Side chain by side chain: a minibinder for an ArsR-type domain

The surface this binder covers is a mostly hydrophobic patch, made of helices and a short loop, on an HTH ArsR-type domain-containing protein from Actinomycetes. The binder has 65 residues and two helices. Every structure and every effect on binding described here comes from a computer prediction rather than an experiment.

Target sequence: MRKVATPPEAPLGDDSAVVQLFKALAHPMRASIVYRLISSPADVTELVAFLGVSQPLVSHHLRVLRDAHLVESVRDGRRQSYSLIDDHVASIFIDTLEHTKEHDHDCHH

Starting binder: DMLTPAIIALIIGNLAIYLLKRYAERVEKEDLSEEERRRKVKALGRALAKIAIEFLETFEEMENQ

Folding the sequences together gives this model.
Amino acid sequence: MRKVATPPEAPLGDDSAVVQLFKALAHPMRASIVYRLISSPADVTELVAFLGVSQPLVSHHLRVLRDAHLVESVRDGRRQSYSLIDDHVASIFIDTLEHTKEHDHDCHH
Amino acid sequence: DMLTPAIIALIIGNLAIYLLKRYAERVEKEDLSEEERRRKVKALGRALAKIAIEFLETFEEMENQ
Repeated sequence: MRKVATPPEAPLGDDSAVVQLFKALAHPMRASIVYRLISSPADVTELVAFLGVSQPLVSHHLRVLRDAHLVESVRDGRRQSYSLIDDHVASIFIDTLEHTKEHDHDCHH
Repeated sequence: DMLTPAIIALIIGNLAIYLLKRYAERVEKEDLSEEERRRKVKALGRALAKIAIEFLETFEEMENQ
């Protein structure tokens, strides 16, 4: 008879799915990439133009986002087009931007 | 239009709050004691806060450039 031992619940440390997703998004470049992809898919060239940084840097961040299952790539001819997998993240970005706009435009705070 | 560092910081903060709220709601539906539930939510909150603090330090560096 087990007295006190329940199997320890896996604590939410750095390895939890939630923490891993947040780590992938808690970076200025990756947040900007996700924001750009909310409106439409994009290839690396379009993201380079949007962000104004080197292609290797954009490709690096896309790999991090893909490994976190935030974006997917599909072949479009010879190029890979990236899009958001999860509408949930898009909703958070949109809701946050709406609150920011209300704060900036509305003198009510 | 491009996101400013200030807007990005707000997005990251709201994302952390949202994820913590979602997790707390999920944990509340589990067959757990109140103590276990608090411990799990507190652990996640600490992990997200650490990440957010590290991000904000990066943001401060960007503003000073």

The first mutant, F59L, changes a phenylalanine on the binder's second helix that has no consistent contact with the target. The modelled interface improves, making this the running best. Leu59 rests against the target's Pro28, which a branched side chain may fit more easily than a flat ring.

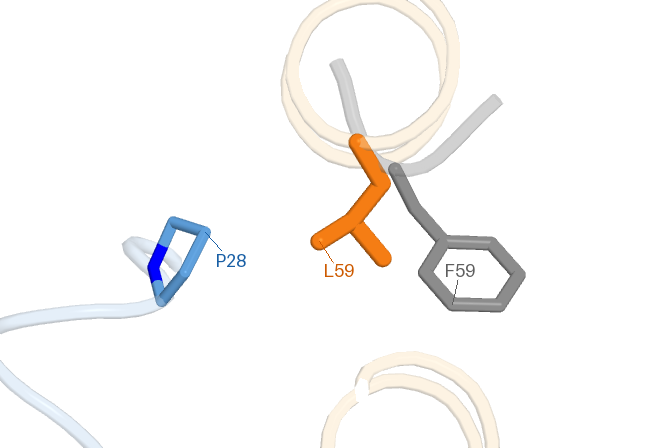
F59L beside the target's Pro28, with the old side chain gray, the new one orange and the target residue blue. These views use one predicted model apiece and draw its polar contacts as dashes; only those that persist from model to model count as bonds in the text.

L15W+L48V replaces two binder leucines that touch the target's Phe22, with Leu15 also reaching its Leu25 and Ile92. The modelled interaction gets much weaker. Trp15 leaves Phe22 and adds the target's Val34, Val89 and Phe93, while Val48 stays on Phe22. Tryptophan may be too bulky or valine too short.

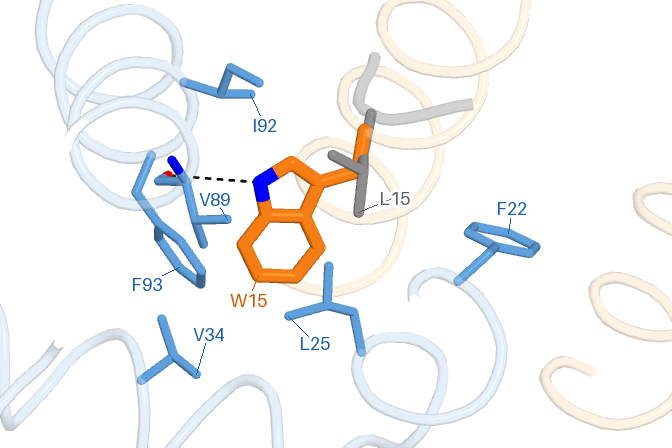
L15W among the target's Phe22, Leu25, Val34, Val89, Ile92 and Phe93.

In L48Y+T58K, the binder gives up Leu48, on the target's Phe22, and Thr58, which grazes its Pro28. The modelled interface deteriorates. Tyr48 adds the target's Val18 and Lys58 lies against its His27 and Pro28, but the binder's Ala52 loses Phe22. The larger side chains may disturb the existing fit.

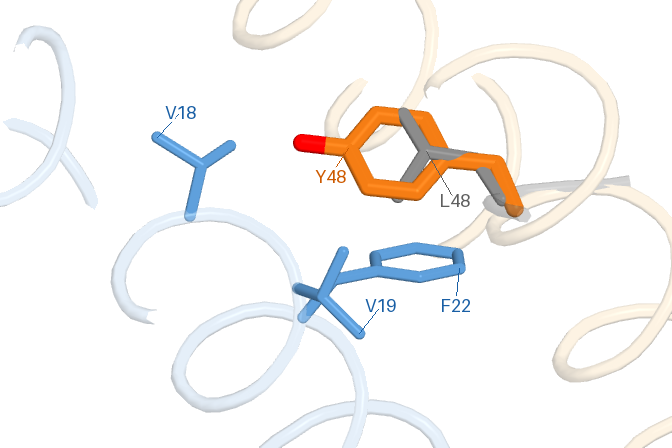
L48Y with the target's Val18, Val19 and Phe22.

D1F+L15V alters the binder's Asp1, which brushes the target's Tyr35 and Phe50, and shortens the leucine against its Phe22, Leu25 and Ile92. The modelled interaction is essentially unchanged, and neither mutation is kept. Phe1 settles on Phe50 and Val15 retains all three partners, suggesting that a smaller aliphatic residue can serve here.

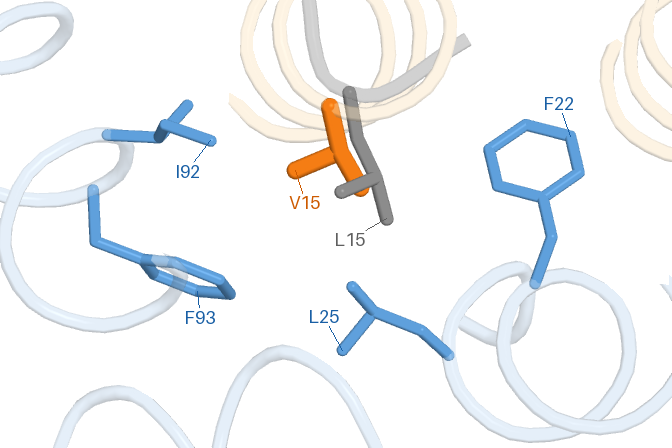
L15V with the target's Phe22, Leu25, Ile92 and Phe93.

L3P replaces a leucine in the binder's opening loop that leans on the target's Tyr35. The modelled interface deteriorates sharply, leaving no reliable placement for the binder. Proline has less reach and restricts the backbone, and either property could cost the loop its hold.

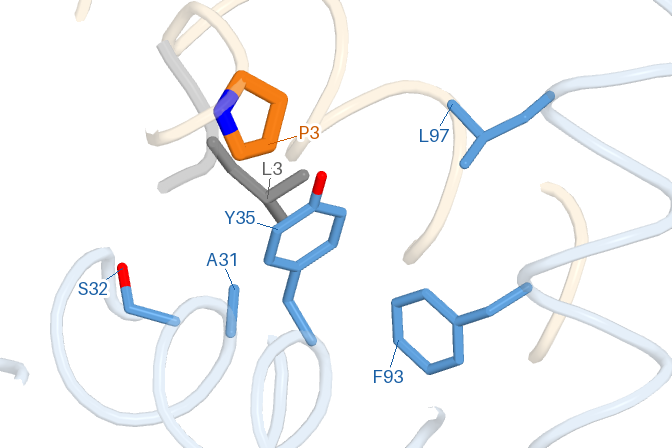
L3P near the target's Ser32, Tyr35 and Leu97.

On the binder's first helix, I8M changes an isoleucine that meets the target's Pro28. The modelled interaction becomes far weaker. With no dependable pose, there are no contacts to explain why methionine fares poorly in this sequence.

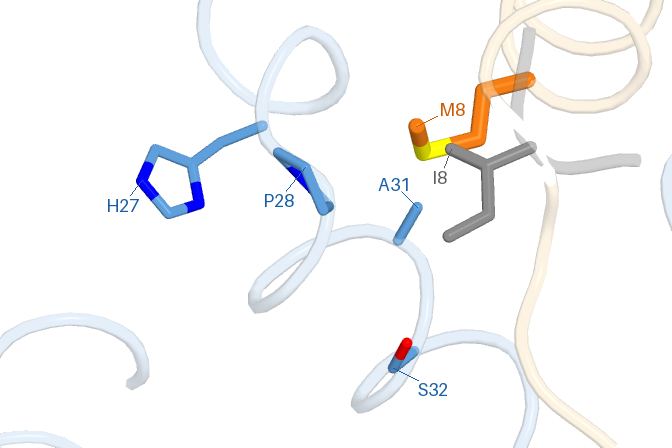
I8M with the target's His27, Pro28, Ala31 and Ser32.

L15R puts arginine where the binder's leucine touches the target's Phe22, Leu25 and Ile92. The modelled interface deteriorates badly, and the binder's position becomes uncertain. The likely cause is a large, charged side chain among hydrophobic neighbours that cannot replace the water it sheds.

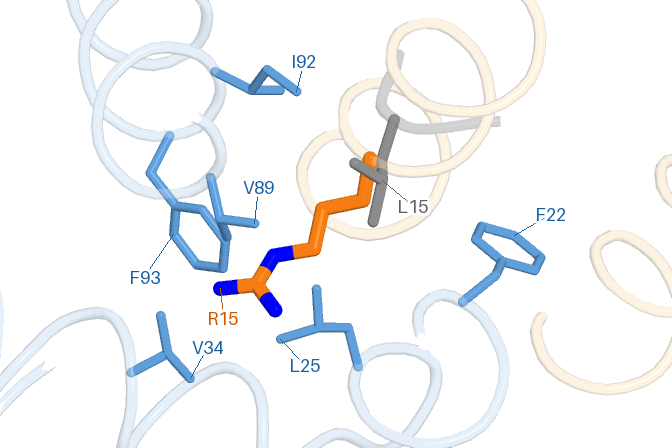
L15R laid onto the earlier design's pose, near the target's Phe22, Leu25 and Ile92.

L19K+Y23M changes the binder's Leu19, against the target's Val18 and Phe22, and Tyr23, against the target's Asp15. The result is a much weaker modelled interaction, with no trustworthy pose. Burying lysine's charge is a plausible cause, though losing the tyrosine may also matter.

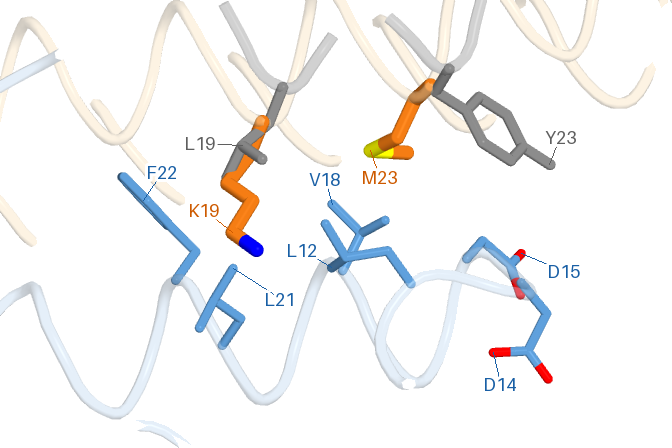
L19K+Y23M laid onto the earlier design's pose, near the target's Asp15, Val18 and Phe22.

L3I swaps the binder's loop leucine, on the target's Tyr35, for its isomer. The modelled interface holds about level, so Leu3 stays. Ile3 still meets Tyr35, and the binder's Ile11 picks up the target's Leu97. Unlike proline, isoleucine probably preserves enough reach and backbone freedom.

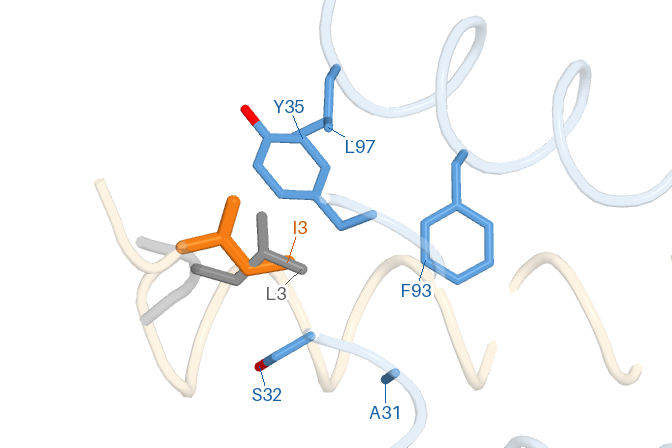
L3I near the target's Ser32, Tyr35 and Leu97.

I11V+T58N trims the binder's Ile11, which sits on the target's Phe93 and Thr96, and replaces the threonine skimming its Pro28. Little changes in the modelled interaction, and the running best stands. Val11 keeps both partners, while Asn58 has no lasting contact. Valine apparently supplies enough of the same branched, nonpolar surface.

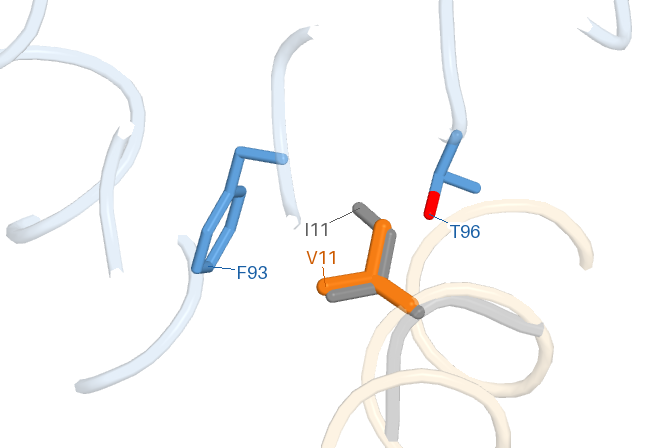
I11V against the target's Phe93 and Thr96.

I8L exchanges the binder's isoleucine on the target's Pro28 for leucine. The modelled interaction gets stronger, and the mutation joins F59L in the running best. Leu8 only grazes the target's Ala31, so the contacts do not explain the gain. Leucine's greater preference for helices might contribute.

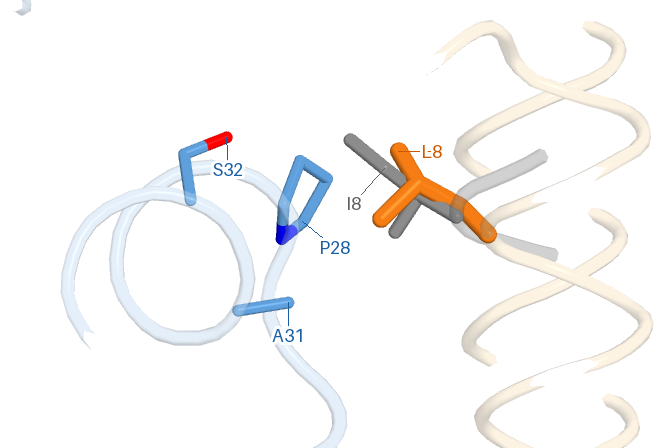
I8L with the target's Pro28, Ala31 and Ser32.

Y18Q+R26N changes the binder's Tyr18, which covers the target's His88 and Ile92, and its own Arg26, which has no regular target partner. The modelled interface deteriorates severely. Gln18 keeps only Ile92, Asn26 stays unengaged, and the binder shifts. New contacts form, but its Leu19 and Leu44 lose the target's Val18, and its Leu48 loses the target's Phe22. The tyrosine ring may help hold the binder in register, though the two mutations cannot be separated.

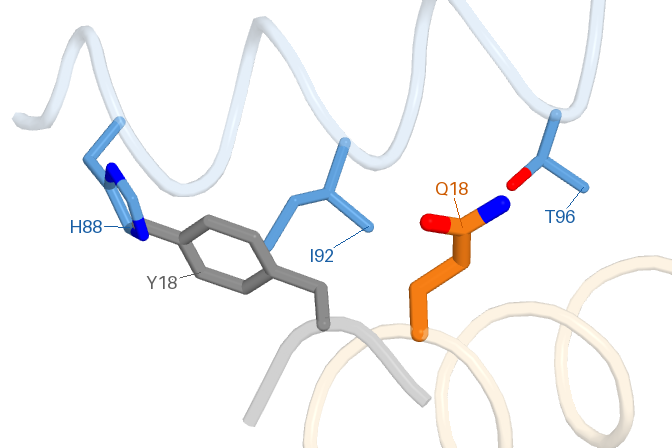
Y18Q with the target's His88, Ile92 and Thr96.

I11H+Y23R replaces the binder's isoleucine on the target's Phe93 and Thr96, along with the tyrosine on its Asp15. The modelled interaction gets far weaker, and no credible pose emerges. Polar histidine may suit Phe93 less well than isoleucine or valine, but the arginine could share the blame.

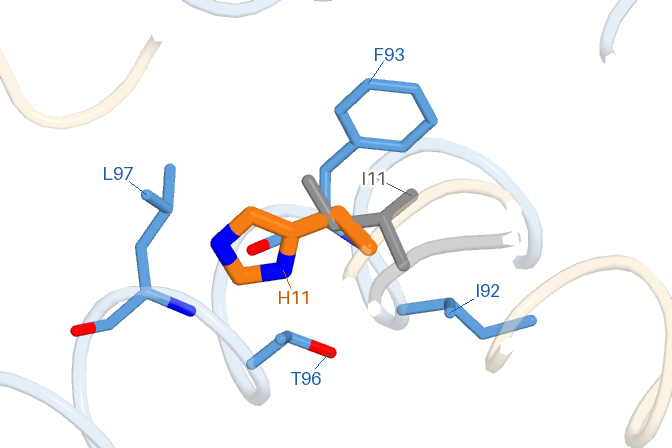
I11H laid onto the earlier design's pose, near the target's Ile92, Phe93, Thr96 and Leu97.

L19I+I51F alters two binder residues flanking the target's Phe22: Leu19, which also touches the target's Val18, and Ile51, which also touches its Lys23. The modelled interface deteriorates greatly, with the binder's placement left unresolved. Both replacements are hydrophobic, which suggests that shape matters around this ring too.

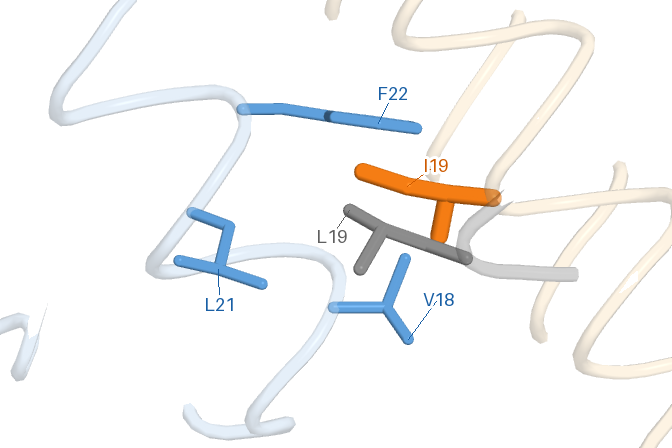
L19I with the target's Val18, Leu21 and Phe22.

Y23R+I51L changes the binder's tyrosine on the target's Asp15 and the isoleucine on its Phe22 and Lys23. A far weaker modelled interaction follows, without a reliable pose. Arginine could in principle pair with aspartate, but losing the aromatic ring or isoleucine's shape may outweigh any such attraction.

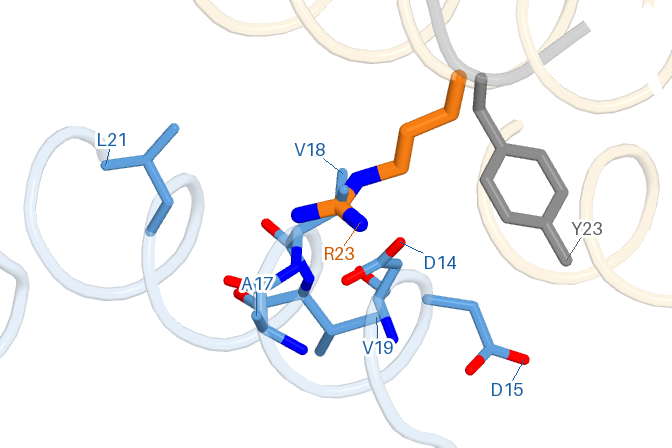
Y23R laid onto the earlier design's pose, near the target's Asp14, Asp15 and Val18.

In A16I+L48S, both original binder residues touch the target's Phe22, one from each helix. The modelled interface deteriorates steeply, and the binder cannot be placed with confidence. Isoleucine may crowd the ring from one side, while small, polar serine may leave it uncovered on the other.

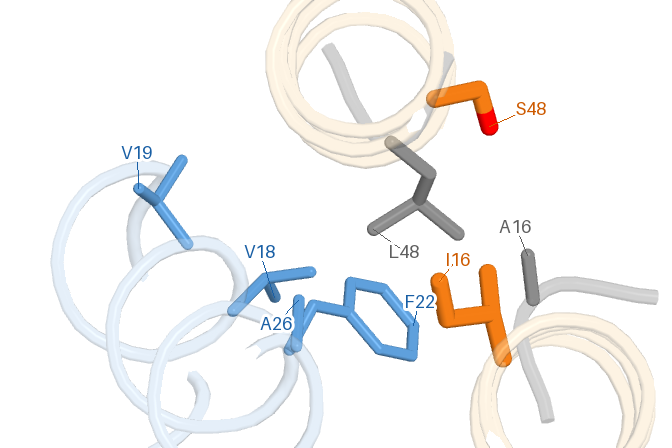
A16I+L48S around the target's Val18, Val19, Phe22 and Ala26.

L44V+A52Y shrinks the binder's leucine on the target's Val18 and enlarges the alanine on its Phe22. The modelled interface improves, and both mutations enter the running best. Tyr52 lies against Phe22, while Val44 only brushes the target's Ser16, Val18 and Val19. The binder's Ile12, Tyr23 and Ala47 gain the target's Ala31, Val18 and Val19, respectively. Aromatic packing and a closer seating could both help, so neither mutation alone gets the credit.

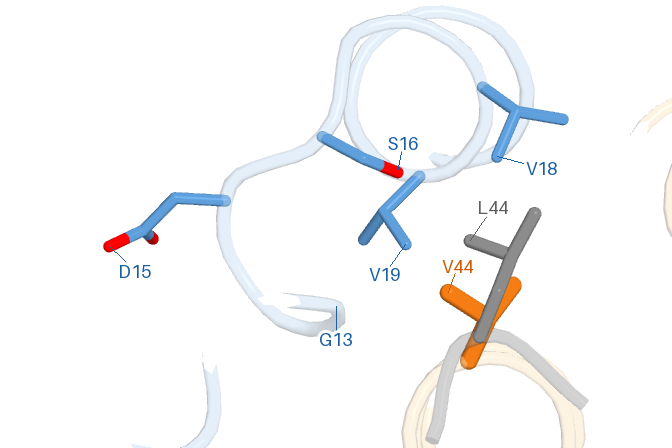
L44V near the target's Asp15, Ser16, Val18 and Val19.

I7E+L8M changes the binder's Ile7, in glancing contact with the target's Leu97 and Thr100, and the adjacent Leu8, now resting on the target's Ala31. The modelled interaction gets stronger, and both mutations are kept. Glu7 lies along Leu97, perhaps with its charge facing water, and Met8 spans the target's Pro28 and Ala31. Methionine fared badly here earlier, so its value probably depends on Glu7 or the changes at binder positions 44 and 52.

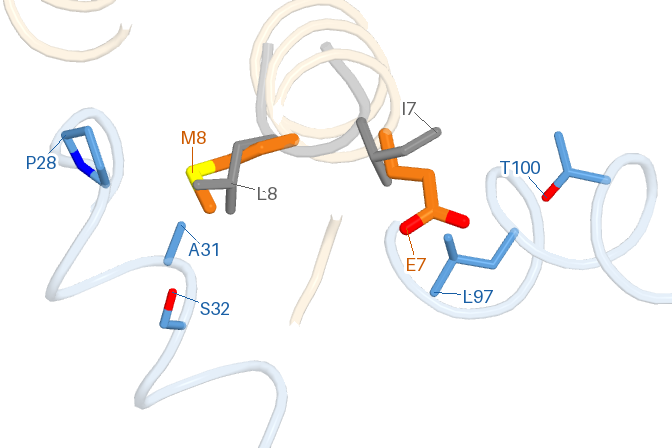
I7E+L8M with the target's Pro28, Ala31, Ser32, Leu97 and Thr100.

That mutant is the best overall. It carries I7E+I8M+L44V+A52Y+F59L relative to the start, and its modelled interface is both much improved and confidently predicted.

Final binder: DMLTPAEMALIIGNLAIYLLKRYAERVEKEDLSEEERRRKVKAVGRALAKIYIEFLETLEEMENQ

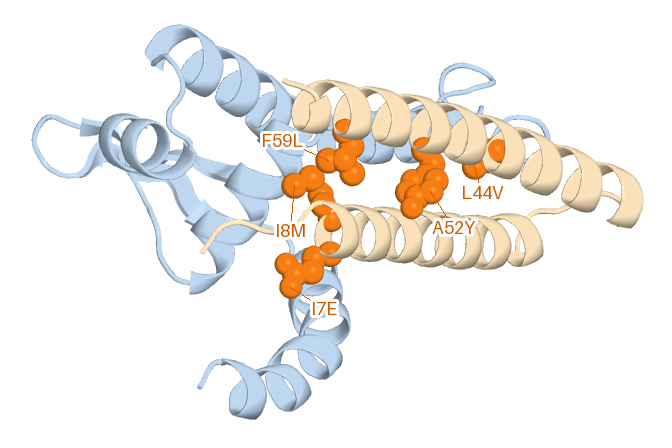
The whole final complex, with the target pale blue, the binder pale orange and side chains that differ from the start as orange spheres.

The predictions favor a binder that surrounds the target's Phe22 with closely fitted, largely nonpolar side chains, here Ile12, Ala16, Leu19, Leu48, Ile51 and Tyr52. They also favor covering the target's Pro28, using the binder's Phe55, Leu59 and Met62, with leucine or methionine nearby at position 8 depending on the surrounding sequence. Along the target's helix from His88 to Leu97, modest aliphatic residues suit binder positions 11 and 15. Leucine or isoleucine suits binder position 3, against the target's Tyr35.

The favored design also keeps Tyr18 on the target's His88 and Ile92, and makes hydrogen bonds from its own Tyr23 and Asn14 to the target's Asp15 and Thr96. In the binder, the predictions argue most directly against proline at position 3 and arginine at 15. On the less certain evidence of paired mutations, they also discourage polar residues at 11 and 19, tryptophan at 15, and replacing Tyr18, Tyr23, Leu48 or Ile51.